The chemical problem on this DUF3427 domain-containing protein, from the Bacteroidota/Chlorobiota group, is to cover a sheet surface of leucines and aromatic rings while pairing an exposed strand edge and accommodating the charged residues around it. The binder is a 66-residue minibinder. All structures and outcomes here are computed predictions of binding, and none comes from an assay.

Target sequence: MAENKELNTELLFIDLIKSEQNFSPTTMYNDYAIREDLFHWQSQNAARPDTGKGLSYIRHQEDGKHILLFIREQKKDEFGNTMGYVFIGEGNFQKSTGSKPMNIQWALAEPLPHYLWNASAKLALG

Starting binder sequence: MDMVEVLYRLAQAGYKFRVFFNDEDSEPFNGEVIVDVESEDSITRYRYTFRNDELVAVEKEILYKN

Predicted complex (target, then binder):
Amino acid sequence: MAENKELNTELLFIDLIKSEQNFSPTTMYNDYAIREDLFHWQSQNAARPDTGKGLSYIRHQEDGKHILLFIREQKKDEFGNTMGYVFIGEGNFQKSTGSKPMNIQWALAEPLPHYLWNASAKLALG
Amino acid sequence: MDMVEVLYRLAQAGYKFRVFFNDEDSEPFNGEVIVDVESEDSITRYRYTFRNDELVAVEKEILYKN
């Protein structure tokens, strides 16, 4: 993720399929679409809802903070080429649960591209 | 102008775009941002190239659909 404080903007770069070196079976599916316009995202491990970055996600609308969401299916395609992240829109905070990490639901003004929705649904079934 | 500012401006203008990272780590950013703007007869492709979190090139190409 990346941030610019002058613009009060944070970018979230999200892989639907996590890199093998940094995940276990239980962390492989932490980020997924609930609906075409509602995306579940698990925060960084240090984030908590009552202070710091975690609170800023909850309060982003009040604070004028922009959360920009970028999604790709996985890091490498079947030929070994690095895949690009697709900008899917600004996230609007809907709900959070948990702490260290938080589980956040981001509403999207426009639905996910169909192929990304299909990719997310396939992983959730599988 | 850094990556976040470029992507913020693209987002605010309503563009569709993709971000490619050149290396294993996302920091500092080395990579490209690809924006395709479609019209009836062509696609205008803008390529923003970043090295060490800094924008170093902007390229424009027009791809005619025939």
């Amino acid at each position: 993720m990346a941030e610019n404080k002058e613009l009060n903007t944070e970018l979230l770069f999200i892989d639907l399929i996590k890199s093998e070196q940094n995940f276990s079976p239980t962390t492989m599916y932490n980020d997924y679409a609930i609906r075409e316009d509602l995306f579940h995202w698990q925060s960084q491990n240090a984030a908590r809802p009552d202070t710091g970055k975690g609170l800023s996600y909850i309060r982003h609308q009040e604070d004028g903070k922009h959360i920009l969401l970028f999604i790709r299916e996985q890091k490498k395609d079947e030929f070994g080429n690095t895949m690009g992240y697709v900008f899917i829109g600004e996230g609007n905070f809907q709900k959070s649960t948990g702490s260290k990490p938080m589980n956040i639901q981001w509403a999207l003004a426009e639905p996910l591209p169909h192929y990304l929705w299909n990719a997310s649904a396939k992983l959730a079934l599988g | 102008m850094d990556m976040v500012e470029v992507l913020y401006r693209l987002a605010q203008a309503g563009y569709k775009f993709r971000v490619f990272f050149n290396d294993e780590d996302s920091e500092p950013f080395n990579g490209e941002v690809i924006v395709d703007v479609e019209s009836e007869d062509s696609i205008t492709r803008y390529r923003y190239t970043f090295r060490n979190d800094e924008l170093v090139a902007v390229e424009k190409e027009i791809l005619y659909k025939n």

At the start, the binder's first helix lies across the target's Leu7, Thr9, Leu11, Phe13, His66, Leu68, Phe70 and Phe87. Its first strand runs beside the target's Met83 to Phe87, with backbone hydrogen bonds from binder Phe17 to target Phe87 and from binder Val19 to target Tyr85. Each design adds substitutions to the running best and is compared with it.

R18E+N22K ranks higher than the start and becomes the running best. On the binder's first strand, Glu18 rests against the target's Tyr85 and Val86 just as arginine did, while loop position 22 has no lasting contact as either residue. Binder Glu24 gains a salt bridge to target Arg72. That pairing or the charge reversal may help, but the two substitutions cannot be separated.

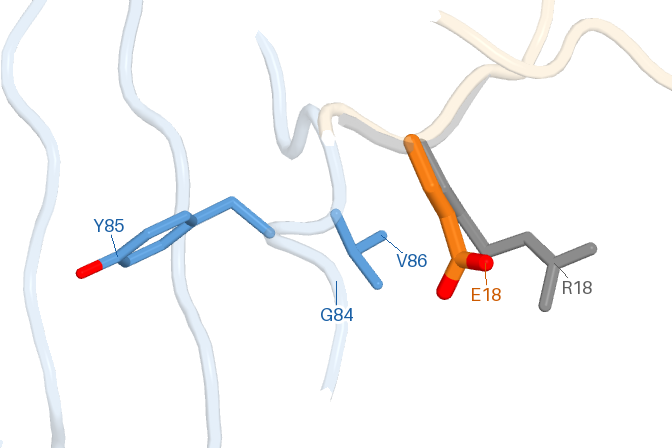
R18E beside the target's Gly84, Tyr85 and Val86, with the old side chain gray, the new one orange and target residues blue. Throughout, dashed lines are the polar contacts of just the one model drawn; the description keeps to bonds found in a majority of the models.

Y8N is predicted to destabilize the complex substantially. In the binder's helix, Tyr8 lies against the target's Leu7, Thr9 and His66, whereas the small, polar asparagine only grazes Leu7, Thr9 and Leu68. Binder Val4 also leaves target Glu3, and binder Gln12 loses its hydrogen bond to target Glu90. This patch probably needs the ring's broad surface.

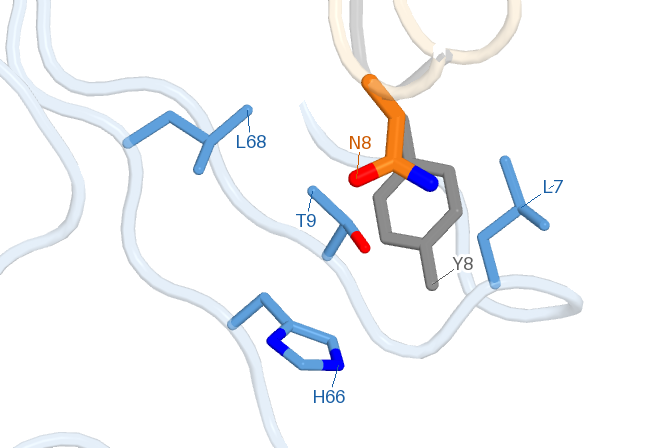
Y8N with the target's Leu7, Thr9, His66 and Leu68.

With E5P+E18D, the design ranks far lower. Pro5 keeps the glutamate's contact with target Leu7, but proline lacks the amide hydrogen that helices use, and nearby Asp2 and Val4 of the binder lose contacts with the target's N-terminal residues. Asp18, a carbon shorter than glutamate, scarcely reaches target Tyr85 and Val86. Either change could be responsible.

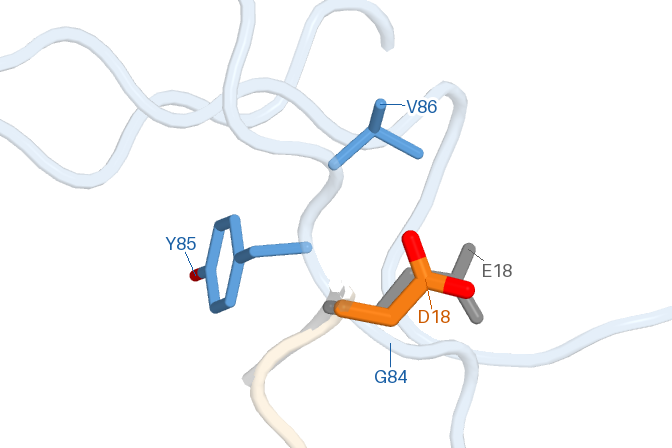
E18D next to the target's Gly84, Tyr85 and Val86.

M3L is predicted to stabilize the complex and is carried forward. Methionine at this helix position only brushes the target's Ala2 and Leu11. Leucine settles against Leu11, and the binder's Leu7 gains contact there too. The branched, less flexible side chain seems to fit this hydrophobic spot more snugly.

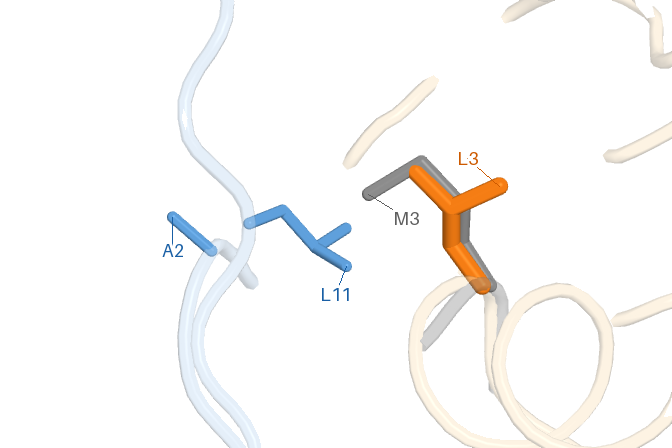
M3L with the target's Ala2 and Leu11.

V37I+S39G leaves the ranking essentially unchanged and is not kept. Position 37 in the binder's second strand and position 39 in the following loop make no steady contact with the target, before or after. Binder Glu24 comes near the like-charged target Asp15, at no evident cost.

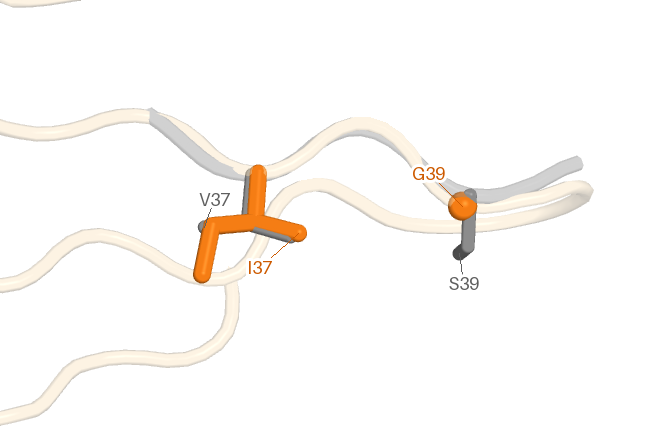
V37I+S39G, with no target residue near enough to draw.

E18R+D25S ranks lower. Arg18 covers target Tyr85 and Val86 as glutamate did, and loop position 25 stays off the target. Elsewhere, the binder's Leu3 and Leu7 lose target Leu11, and its Glu24 trades target Arg72 for Lys75. Together with R18E+N22K, this suggests a preference for glutamate over arginine at 18, though neither design isolates it.

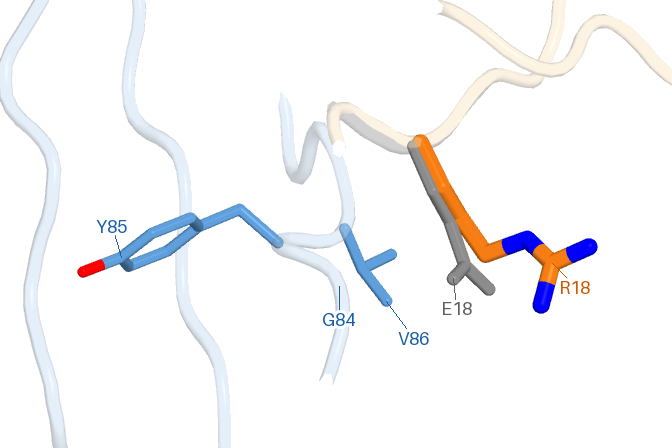
E18R alongside the target's Gly84, Tyr85 and Val86.

E27Y makes no appreciable difference to the ranking. The glutamate in this binder loop touches target Met1, and tyrosine extends the contact to Ala2. Binder Asp25 takes over from Glu24 in pairing with target Arg72, while also approaching the acidic Asp15. Extra surface against the target's terminus apparently offers little net benefit, and Glu27 stays.

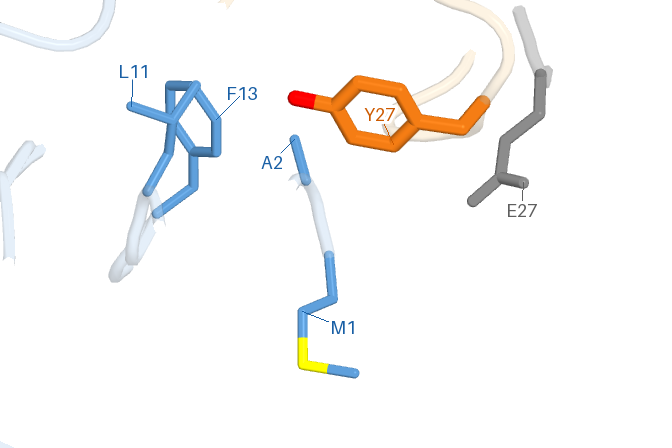
E27Y with the target's Met1, Ala2, Leu11 and Phe13.

Y8H+F17Y is predicted to destabilize the complex markedly. Binder His8 still meets target Leu7 and His66 and now hydrogen-bonds to Thr9. Binder Tyr17 retains the phenylalanine's packing against target Phe70 and Phe87, along with the backbone bond. The contacts do not explain the drop, though a smaller ring at 8 or a hydroxyl among hydrophobic rings could be costly.

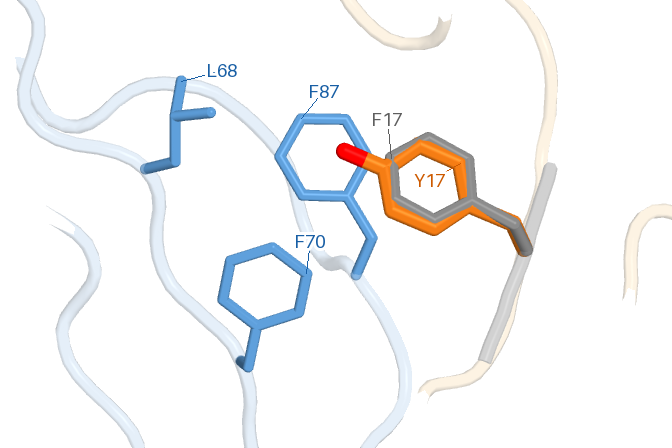
F17Y with the target's Leu68, Phe70 and Phe87.

The design carrying E5L+E18Y ranks much lower. Leu5 touches target Leu7 as glutamate did, but Tyr18 keeps only Val86 of the target's Tyr85 and Val86. Binder Phe17 loses its backbone bond to target Phe87, and binder Leu3 leaves target Leu11. A bulky ring may disturb the strand pairing, although the helix substitution could share the blame.

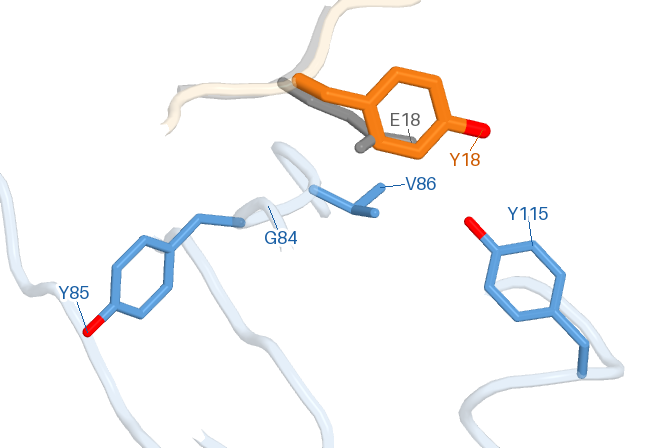
E18Y among the target's Gly84, Tyr85, Val86 and Tyr115.

F17V+D53E also ranks below the running best. Binder Val17 preserves the backbone bond to target Phe87 but gives up the side-chain packing against Phe70 and Phe87. Binder Leu7 and Glu18 lose target Leu11 and Tyr85, respectively. Since loop position 53 stays clear of the target, the missing ring is the likelier cause.

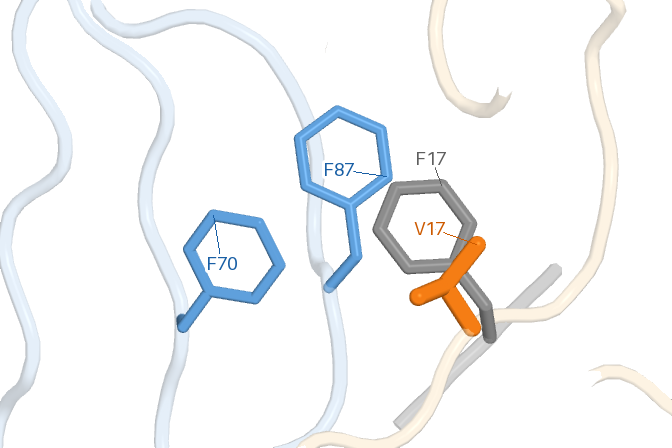
F17V with the target's Phe70 and Phe87.

L7A+F21P ranks higher and becomes the running best. In the binder's helix, Ala7 keeps target Leu11 but no longer reaches Phe70. In its strand, Pro21 keeps target Tyr85 but lets go of Phe13. Binder Tyr8 and Gln12 also lose their respective contacts with target Leu7 and Glu90. These losses do not account for a gain; relief of crowding or a stiffer strand end might, but neither substitution is tested alone.

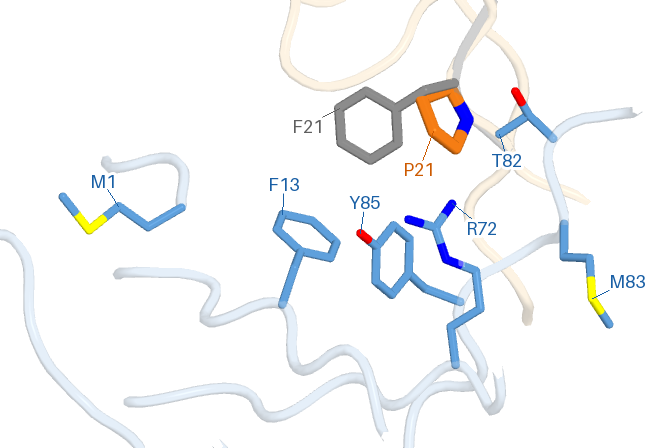
F21P with the target's Met1, Phe13, Arg72, Thr82, Met83 and Tyr85.

For E5I+A11E, the prediction is a strongly destabilized complex. Ile5 maintains the contact with target Leu7. Binder Ala11 sits against target Leu68 and Phe87, and glutamate brings a carboxylate to that hydrophobic spot, close to target Glu90. Partial burial of a charge and like-charge repulsion are plausible penalties, though isoleucine may also suit the helix poorly.

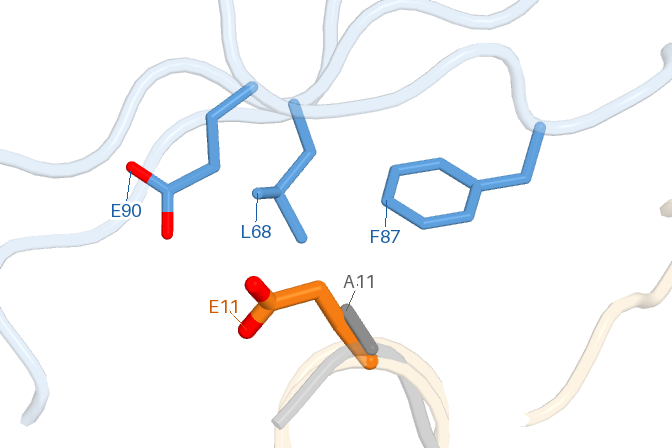
A11E with the target's Leu68, Phe87 and Glu90.

D25G+E40K ranks about level with the running best, which stands. Both positions lie in binder loops and hold no steady contact with the target in either form. The hydrogen bond from binder Gln12 to target Glu90 returns without a noticeable benefit.

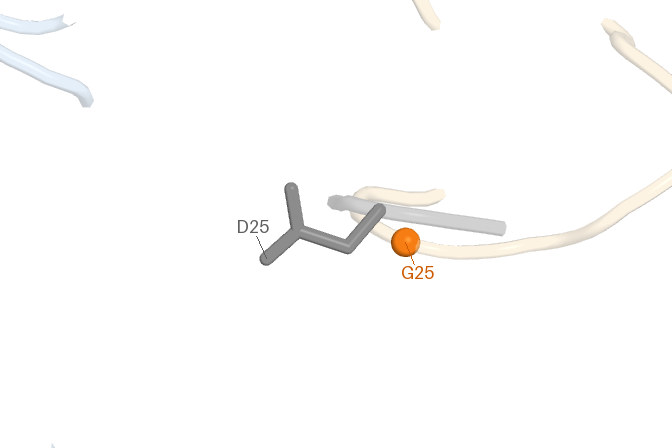
D25G, with no target residue close enough to show.

Q12R is predicted to leave the complex about as stable as before, and is not adopted. Glutamine at this helix position hardly touches target Glu90, whereas arginine forms a salt bridge with it, and binder Tyr8 regains target Leu7. An ion pair at the rim may do little more than repay the cost of displacing water.

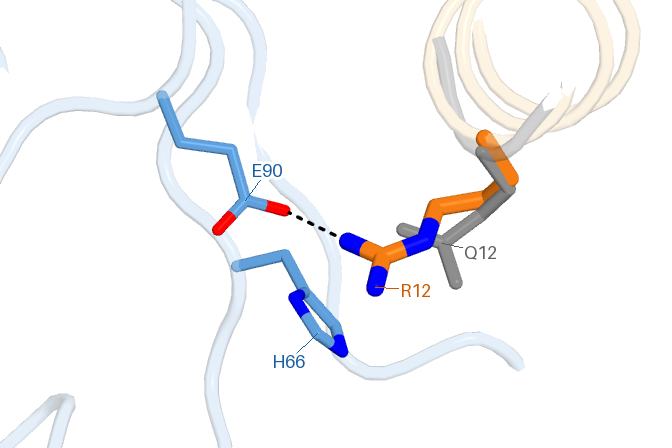
Q12R with the target's His66 and Glu90.

A7V+E24L sends the design far down the ranking. Binder Val7 adds target Phe70 to its contact with Leu11, but binder Ala11 loses target Leu68. In the loop, Glu24 had paired with target Arg72 and lain against Lys75, while leucine only skims Arg72 and Tyr85. The lost ion pair and a β-branched residue in the helix are both possible causes.

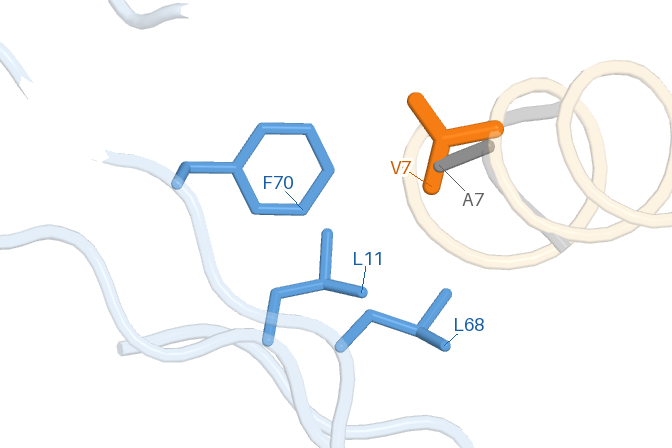
A7V with the target's Leu11, Leu68 and Phe70.

With E38D+S39G, the ranking holds roughly steady and the running best is retained. Neither position, in the binder's second strand and the loop after it, engages the target before or after. Binder Leu3 picks up target Phe13 and binder Gln12 bonds to target Glu90, to little effect.

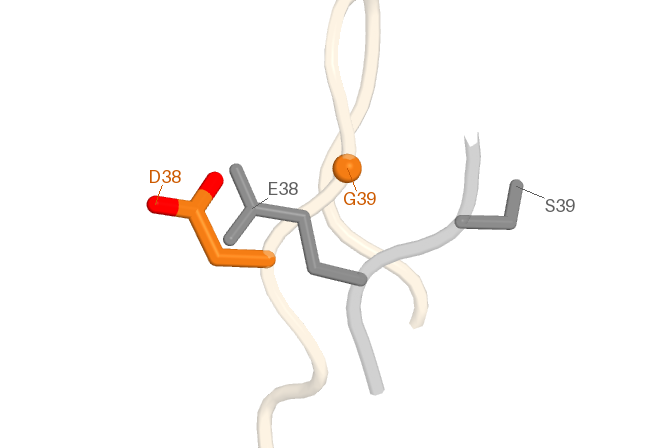
E38D+S39G, with no target residue within drawing range.

D41K likewise ranks about the same and is set aside. This binder loop position makes no persistent contact with either charge. The same Leu3 and Gln12 contacts appear as with E38D+S39G, suggesting that they come and go with small shifts in the model.

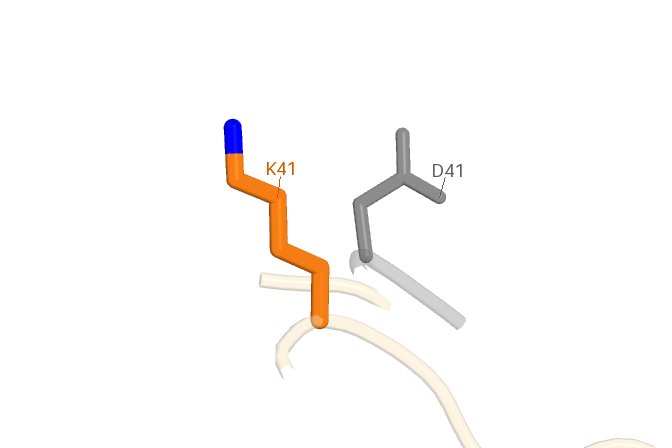
D41K, with no target residue nearby to display.

A11Y+V19E ranks far lower, and the binder cannot be placed on the target with confidence. In the running best, Ala11 fits against target Leu68 and Phe87, while Val19 contacts target Phe13 and Phe70 and bonds to the Tyr85 backbone. A large ring in the first space and a charge in the second could each disrupt the interface, but the new contacts are unknown.

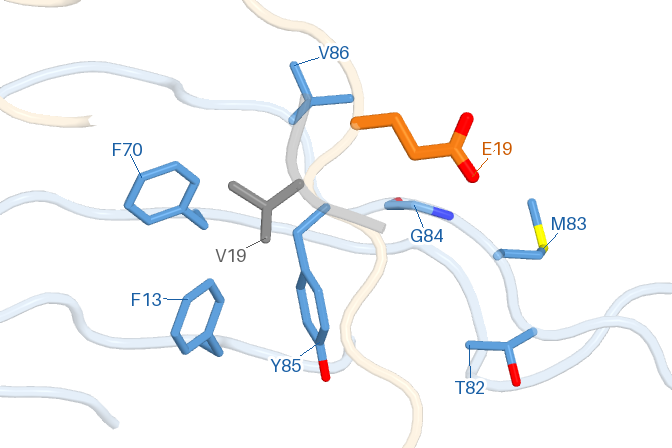
V19E laid onto the earlier design's pose, with the target's Phe13, Phe70 and Thr82 to Val86.

The best design overall is the one reached with L7A+F21P, carrying M3L+L7A+R18E+F21P+N22K relative to the start. It ranks far higher than the starting binder, and its interface is predicted with confidence.

Final binder sequence: MDLVEVAYRLAQAGYKFEVFPKDEDSEPFNGEVIVDVESEDSITRYRYTFRNDELVAVEKEILYKN

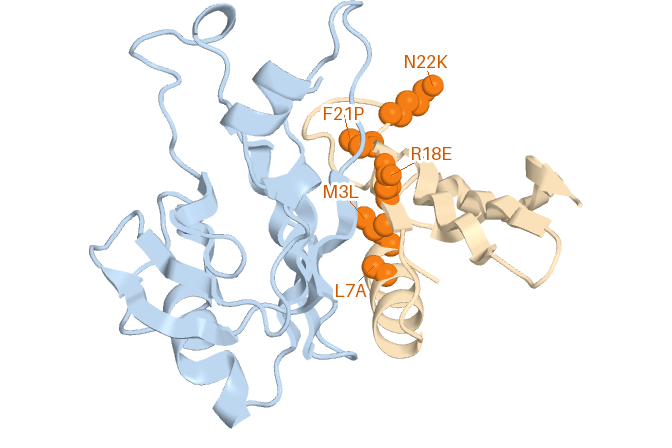
The final complex, with the target pale blue, the binder pale orange and side chains that differ from the start as orange spheres.

For this target, the predictions favor a closely fitted hydrophobic helix beside a paired strand. On the binder's helix, the clearest preferences are leucine at 3 against target Leu11 and tyrosine at 8 by target His66, both tested by single substitutions. Val4 covers the target's N-terminal strands, and small alanines suit positions 7 and 11. Every design that replaces Glu5 ranks far lower, but always with a second substitution present.

On the binder's strand, the predictions favor Phe17 and Val19 against the target's phenylalanines with their backbone bonds intact, Glu18 over target Tyr85 and Val86, and Pro21, which is supported only together with Ala7. Phe20, never varied, lies against target Met83 and Gly84, and acidic Glu24 complements target Arg72 and Lys75.

The models argue against shrinking the ring at binder position 8 and, less directly, against losing the ring at 17, adding bulk or charge at 11, or placing a charge at 19. Extra rim contacts at 12 or 27 and changes at positions 37 to 41 offer little predicted gain.